The surface this nanobody covers, on a DUF968 domain-containing protein from Xanthomonas, is mostly helical. One stretch offers small nonpolar side chains, while another sets a leucine among charged glutamates and arginine.

Here is the target: MRHSTGTPTAEEVARFELSKEGPCMACVVRMAAGLLPQHLVVVGCDYNHCKSGNRRRGHLLGYALCVWHHRAHPMPRQTTSSTRDRYGPSLMDGSALFHGTYGSDDELIALQTEWIERQLVMA

And here is the starting binder: QLQLVESGGGLVQAGGSMRLSCAASGTFKFLSMGWHRQAPGKQRELVAKIVLKKPYYDDSVKGRFTISRDNTKNTVYLQMNSLKVEDTAVYYCAAISMRDPSPEYWGQGTQVTVSS

Co-folded model of the target and the binder:
Amino acid sequence: MRHSTGTPTAEEVARFELSKEGPCMACVVRMAAGLLPQHLVVVGCDYNHCKSGNRRRGHLLGYALCVWHHRAHPMPRQTTSSTRDRYGPSLMDGSALFHGTYGSDDELIALQTEWIERQLVMA
Amino acid sequence: QLQLVESGGGLVQAGGSMRLSCAASGTFKFLSMGWHRQAPGKQRELVAKIVLKKPYYDDSVKGRFTISRDNTKNTVYLQMNSLKVEDTAVYYCAAISMRDPSPEYWGQGTQVTVSS
């Protein structure tokens, strides 16, 4: 039997797929702070796999981030600077700044999990 | 049904202090809990909120008000120091659930009156 690094379980696949189809967790936090209008929350995301040291913490330990928050790709017709002003710092701006702004990996994982549980109840 | 219940309001002299509490019924997890206020003839405005663990304050209350939450009691607090007459308002508790972050839930409000 392989460990989780080889073949993900059905639950792990569902989390990954549902997270990528949903909102960016950093955008959701920024919206809740009143710093981002709801209609600008990016839907359709990368999946940020969380690690402990050099290892992934398992397939269930991650959350969705839009291309700006994950990889610092600016929004259409915006500079990197103007995107940062509107959307806040990217993970590429530094891990300490990112987590100080949006929350720890554990907090963002919990937020993602609650979003997924809502989707499963509605499905 | 989710209810937010404010307590701790009343009359206080300018320069005084007061502590508001807001308790949420049930076992909901909240992304955000906070306080808004509405003075007579004015729009409801944000006072302070805490999103996950990070507090945010309107500029008019920074340094005077402190927001905190107790997740074990599902309760948010607003410590108000150095109160001014212009802080007089109805204070409303508001919360955003983690599972369904729209719409915001609101309490019924508690009156704070600061006399000169």

Residues are numbered sequentially along each chain, so the usual antibody numbering does not apply. Every structure and every shift in binding we discuss comes from computation, with nothing measured at the bench. Each step mutates the best design so far, which we call the template.

## Step 1: Leu52 and Lys54

We begin in the binder's CDR2 loop with Leu52 to Gly and Lys54 to Asn, and the result is a large predicted loss. In the template, Leu52 rests against the target's Glu107, while Lys54 only grazes the target's Gly100 and Thr101. The variant cannot be placed reliably on the target. Glycine removes a side chain and may loosen the loop, but we cannot separate the two mutations.

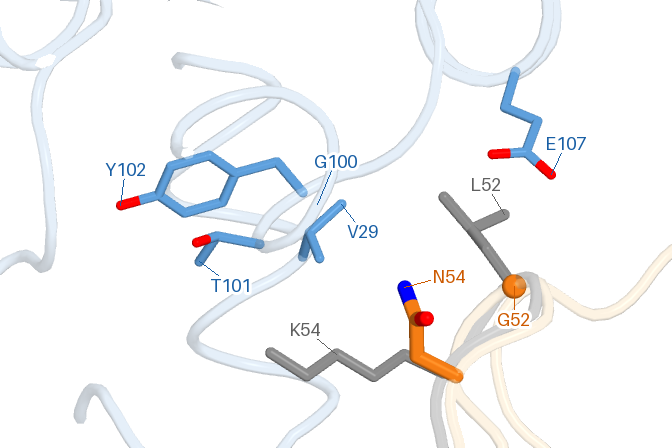
Leu52 to Gly and Lys54 to Asn, overlaid on the template's pose, with old side chains gray, new ones orange, and target residues including Gly100, Thr101 and Glu107 blue. Each close-up shows one of several predicted models, with close polar atoms joined by dashes; the text follows the consensus of the predictions, so the two can differ.

## Step 2: Leu52

With Leu52 to Arg alone, computed binding goes down sharply. Arginine looks like a natural partner for the target's Glu107, yet no dependable pose emerges. Leucine's shape may matter more here than an opposite charge, since glutamate also has a nonpolar stem to lean against.

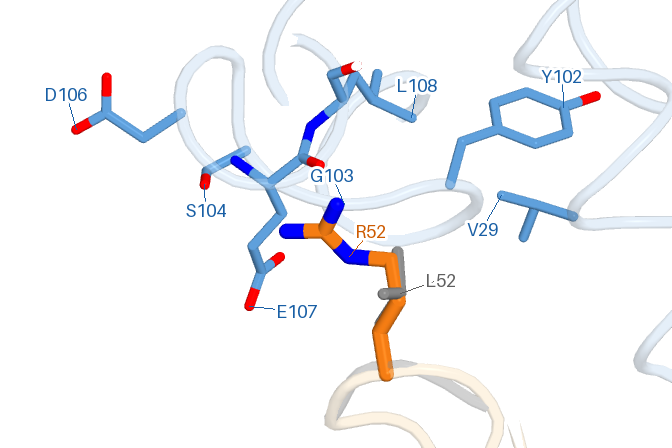
Leu52 to Arg, overlaid on the template's pose near the target's Val29, Tyr102 and Glu107.

## Step 3: Arg99

In CDR3, Arg99 to Ile brings a large predicted loss. The arginine lies against the target's Glu114 and Arg118 and forms a salt bridge with the glutamate. Isoleucine is short, branched and uncharged, so it cannot keep that bridge, which may be why the variant has no convincing placement.

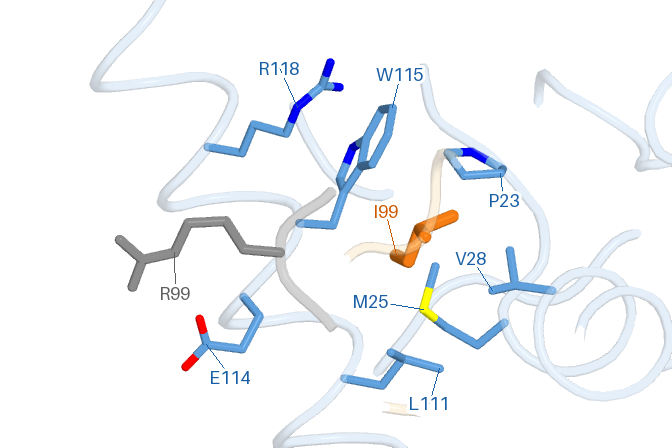
Arg99 to Ile, overlaid on the template's pose near the target's Leu111, Glu114 and Arg118.

## Step 4: Arg99

Next comes Arg99 to Trp, and computed binding falls steeply. Tryptophan offers plenty of surface to lay against the target's Glu114 and Arg118, but its bound position is uncertain. Together with isoleucine, it suggests that nonpolar bulk cannot replace arginine's charge and flexible reach.

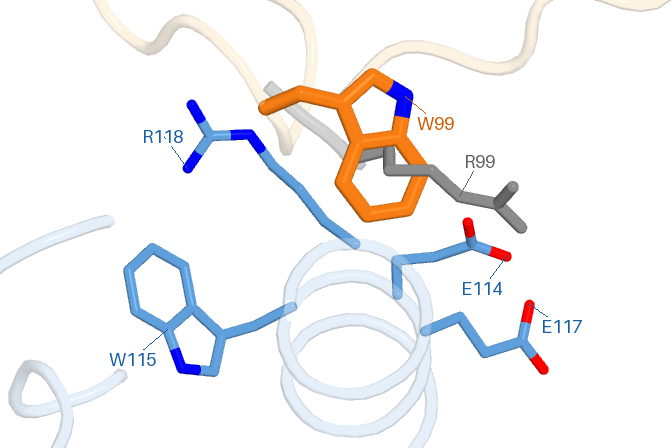
Arg99 to Trp, overlaid on the template's pose near the target's Glu114, Trp115 and Arg118.

## Step 5: Lys49 and Ser102

Pairing Lys49 to Asp in CDR2 with Ser102 to Arg in CDR3 gives a large predicted loss. Lys49 donates a hydrogen bond to the backbone of the target's Ala32 and touches the neighbouring Ala33, while Ser102 just brushes the target's Gln38. Aspartate would be unable to donate that bond, and arginine adds considerable bulk. With no trustworthy pose, either could be responsible.

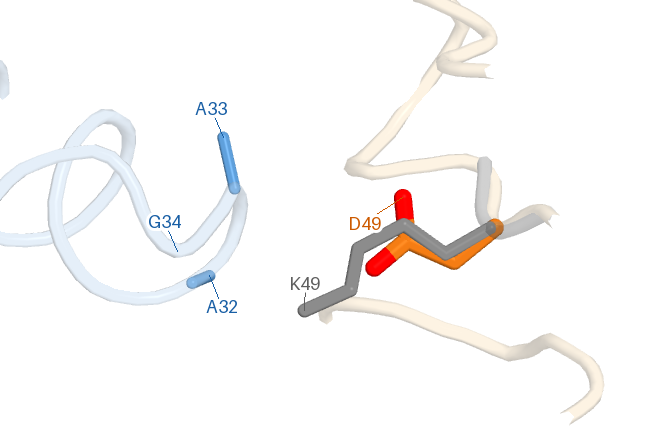
Lys49 to Asp, overlaid on the template's pose beside the target's Ala32, Ala33 and Gly34.

## Step 6: Lys53

Lys53 to Arg, in CDR2, leaves computed binding about level. Lysine lies along the target's Glu107 and forms a salt bridge with it; arginine keeps the bridge without the close packing. Either positive side chain seems to serve, and the template keeps its lysine.

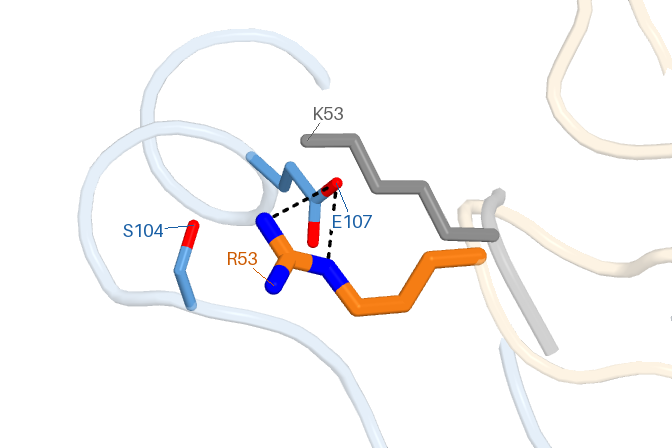
Lys53 to Arg, with the target's Ser104 and Glu107.

## Step 7: Val51

Also in CDR2, Val51 to Leu sends computed binding far down. Valine nestles against the target's Ala32 and Ala33, whereas the leucine variant finds no reliable position. Alanines let a binder come very close to a helix, so there may be no room for a longer side chain.

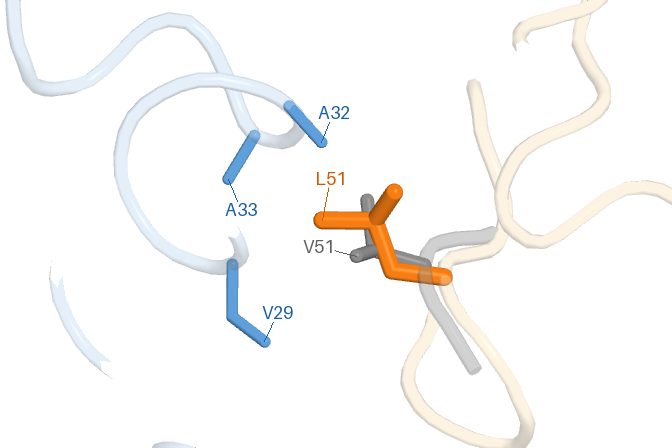
Val51 to Leu, overlaid on the template's pose beside the target's Val29, Ala32 and Ala33.

## Step 8: Leu52 and Tyr56

The CDR2 mutations Leu52 to Val and Tyr56 to Phe together produce a large predicted loss. In the template, Leu52 meets the target's Glu107, and Tyr56 meets the target's Ala33. Valine shortens the reach and phenylalanine drops a hydroxyl. Both are chemically mild, yet no credible pose remains, and we cannot say which matters more.

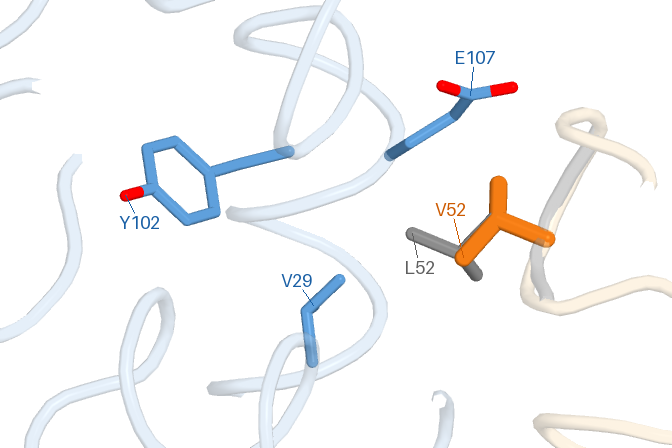
Leu52 to Val, overlaid on the template's pose near the target's Val29, Tyr102 and Glu107.

## Step 9: Val51 and Asp100

When Val51 to Ile in CDR2 accompanies Asp100 to Leu in CDR3, computed binding drops a long way. Val51 sits against the target's Ala32 and Ala33, and Asp100 forms a salt bridge with the target's Arg118. The variant's placement is unresolved. Crowding at the alanines, removal of the negative charge, or both could explain it.

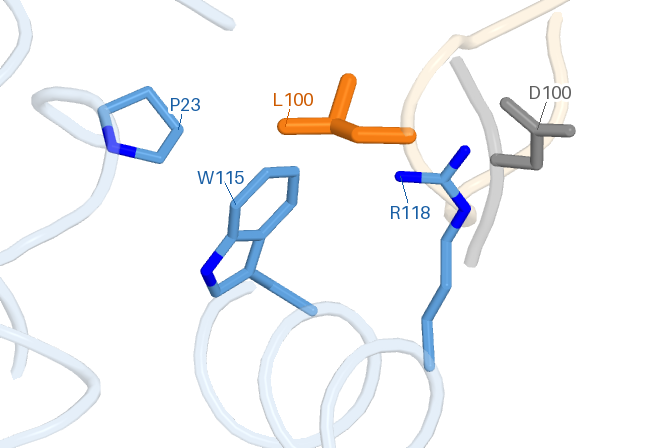
Asp100 to Leu, overlaid on the template's pose near the target's Pro23, Trp115 and Arg118.

## Step 10: Ser102

Ser102 to Thr, in CDR3, yields a predicted gain. Both side chains make only glancing contact with the target's Gln38, so the contacts do not explain it. Threonine keeps the hydroxyl and adds a methyl group, which might steady the loop. This variant replaces the starting design as the template.

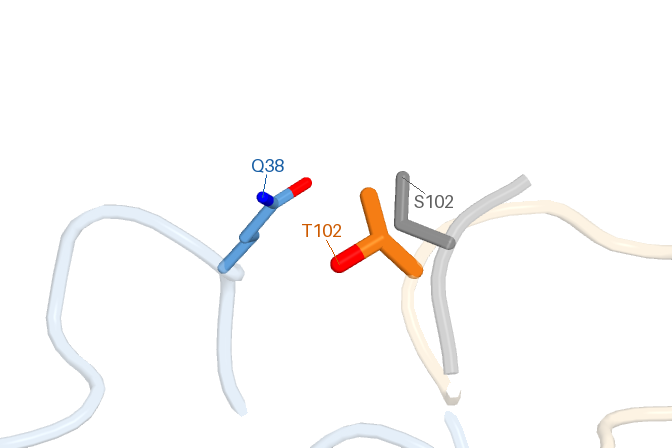
Ser102 to Thr, beside the target's Gln38.

## Step 11: Phe28 and Phe30

Moving to CDR1, we have Phe28 to Ser with Phe30 to Leu, and computed binding goes up. Neither position makes lasting contact with the target, before or after. The effect may be indirect, with smaller side chains changing how the loop presents the binder's Lys29 and Leu31, which do touch the target. We cannot credit either mutation alone, and both join Thr102 in the template.

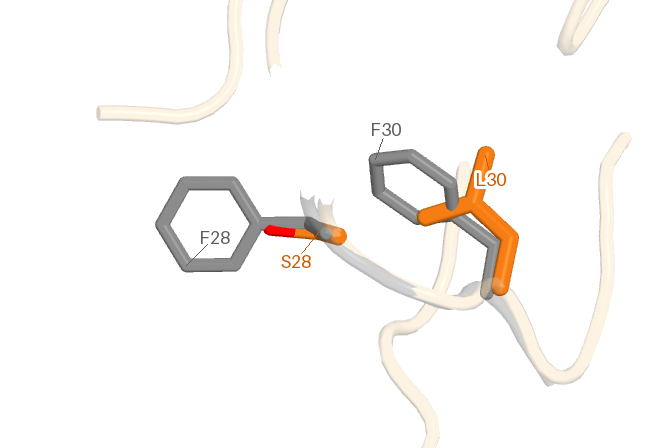
Phe28 to Ser and Phe30 to Leu, with no target residue near enough to draw.

## Step 12: Asp100

Back in CDR3, Asp100 to Pro causes a large predicted loss. Aspartate lies against the target's Arg118 and pairs with its charge, while the proline variant has no well-defined pose. Proline removes that charge, as leucine does in step 9, but it also constrains the backbone, so loop shape may contribute.

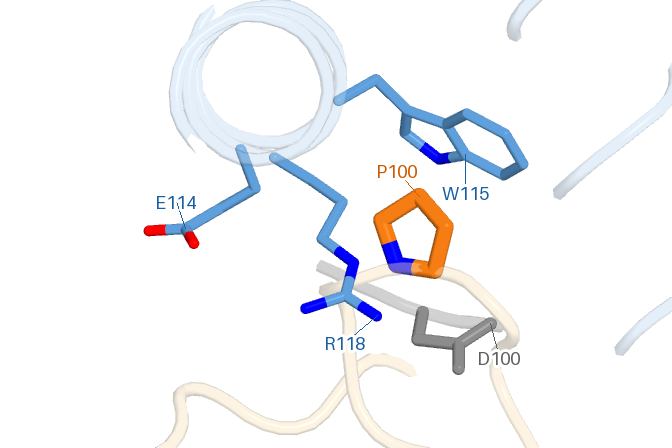
Asp100 to Pro, with the target's Glu114, Trp115 and Arg118.

## Step 13: Thr102

With Thr102 to Asn in CDR3, computed binding goes down. In the current template, threonine makes a hydrogen bond to the target's Gln38, and asparagine makes one too. Next door, however, the binder's Pro101 loses its contact with the target's Val28. The hydrogen bond alone appears insufficient, and threonine may also help position its neighbour.

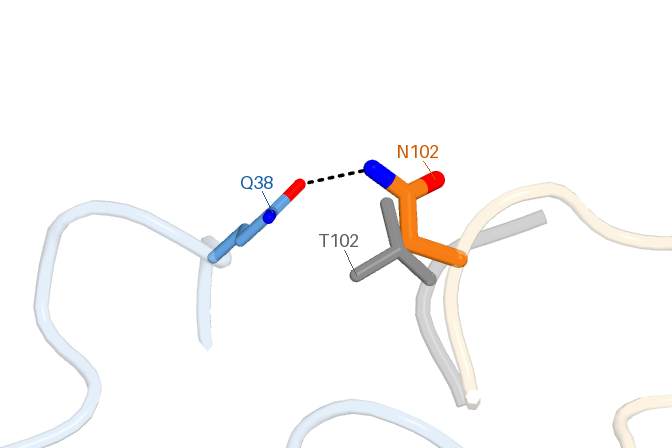
Thr102 to Asn, beside the target's Gln38.

## Step 14: Leu52

Leu52 to Tyr, in CDR2, comes out as a large predicted loss. Where leucine fits against the target's Glu107, the aromatic replacement leaves the binder without a dependable placement. Arginine and tyrosine each fare badly alone, as do glycine and valine alongside other mutations, which suggests a preference for leucine's particular size and shape.

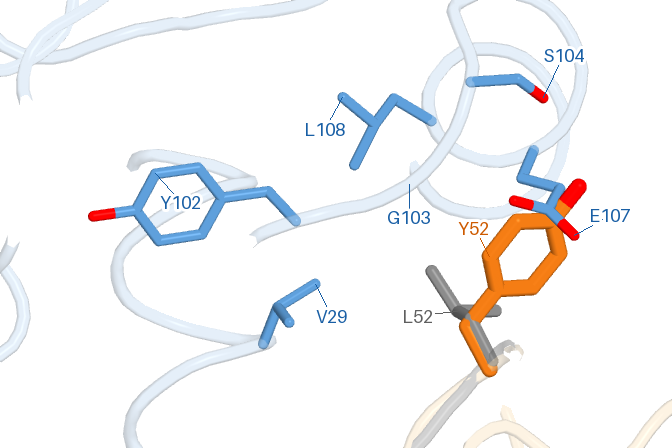
Leu52 to Tyr, overlaid on the template's pose near the target's Val29, Tyr102 and Glu107.

## Step 15: Lys29 and Pro101

Combining Lys29 to Arg in CDR1 with Pro101 to Ile in CDR3 takes computed binding steeply down. Lys29 forms a salt bridge with the target's Glu114, whereas arginine merely skims the target's Ala110 and Glu114. Pro101 covers the target's Val28 and Met31, whereas isoleucine retains only Val28. Both sites lose contact, so either may contribute. Notice that keeping a charge does not guarantee keeping its salt bridge.

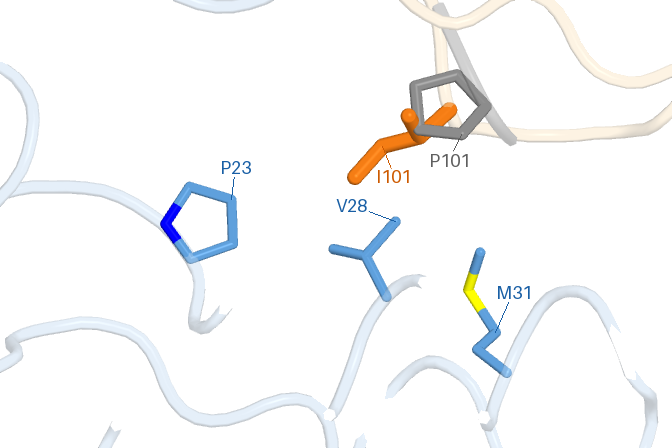
Pro101 to Ile, with the target's Pro23, Val28 and Met31.

## Step 16: Thr102

For Thr102 to Tyr, in CDR3, the outcome is a predicted loss. Tyrosine trades the hydrogen bond to the target's Gln38 for packing against the target's Val28 and Met31, and the contacts around it shift. The binder's Asp100 now touches the target's Trp115, and backbone hydrogen bonds link binder Asp100 to target Arg118 and binder Pro101 to target Gln38.

However, the binder's Arg99 no longer lies snugly against the target's Glu114 and Arg118, and Asp100 loses its packing against that same arginine. The new contacts apparently fail to repay those displaced.

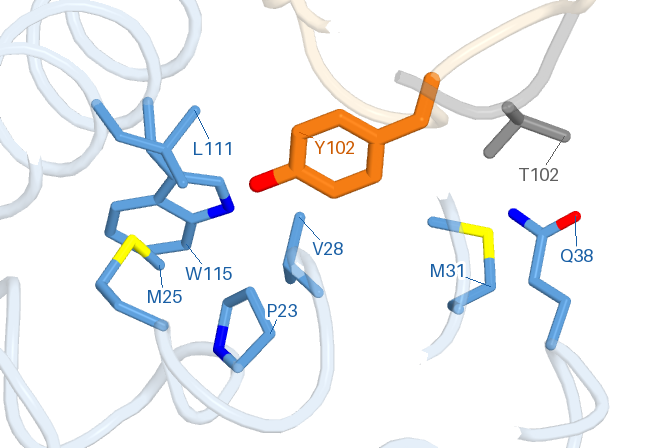
Thr102 to Tyr, with the target's Val28, Met31, Gln38 and Trp115.

## What this target wants

The best design overall is the template from step 11, carrying Phe28 to Ser, Phe30 to Leu and Ser102 to Thr. It shows a large predicted gain over the start, and its interface is modelled with confidence.

Its sequence is: QLQLVESGGGLVQAGGSMRLSCAASGTSKLLSMGWHRQAPGKQRELVAKIVLKKPYYDDSVKGRFTISRDNTKNTVYLQMNSLKVEDTAVYYCAAISMRDPTPEYWGQGTQVTVSS

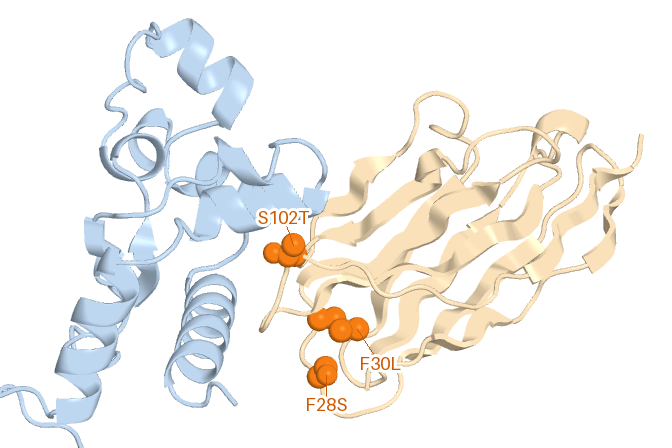
The whole final complex, with the target pale blue, the binder pale orange, and the mutated side chains Ser28, Leu30 and Thr102 as orange spheres.

Around the target's Ala32 and Ala33, the predictions favor a close, largely nonpolar fit, supplied by the binder's Leu31, Val51, Tyr56 and Ile96, with Lys49 donating a hydrogen bond to the target's backbone. Nearby, the binder's Pro101 covers the target's Val28 and Met31. At binder position 102, small, branched, polar threonine is the preferred partner for the target's Gln38.

Along the charged helix, they favor complementary charges: binder Lys29 and Arg99 for the target's Glu114, and binder Asp100 for the target's Arg118. The binder's Met98 adds nonpolar contact around the target's Leu111. Beside the target's Glu107, they favor leucine at binder position 52 and accept lysine or arginine at 53, although Lys53 touches that glutamate without a salt bridge in the final model.

The predictions argue against lengthening the binder's Val51, replacing Leu52, removing the charge of Arg99 or Asp100, or going larger than threonine at 102. What they favor is preserving those central contacts while adjusting the residues around them, with threonine at the rim and a smaller pair of side chains at binder positions 28 and 30.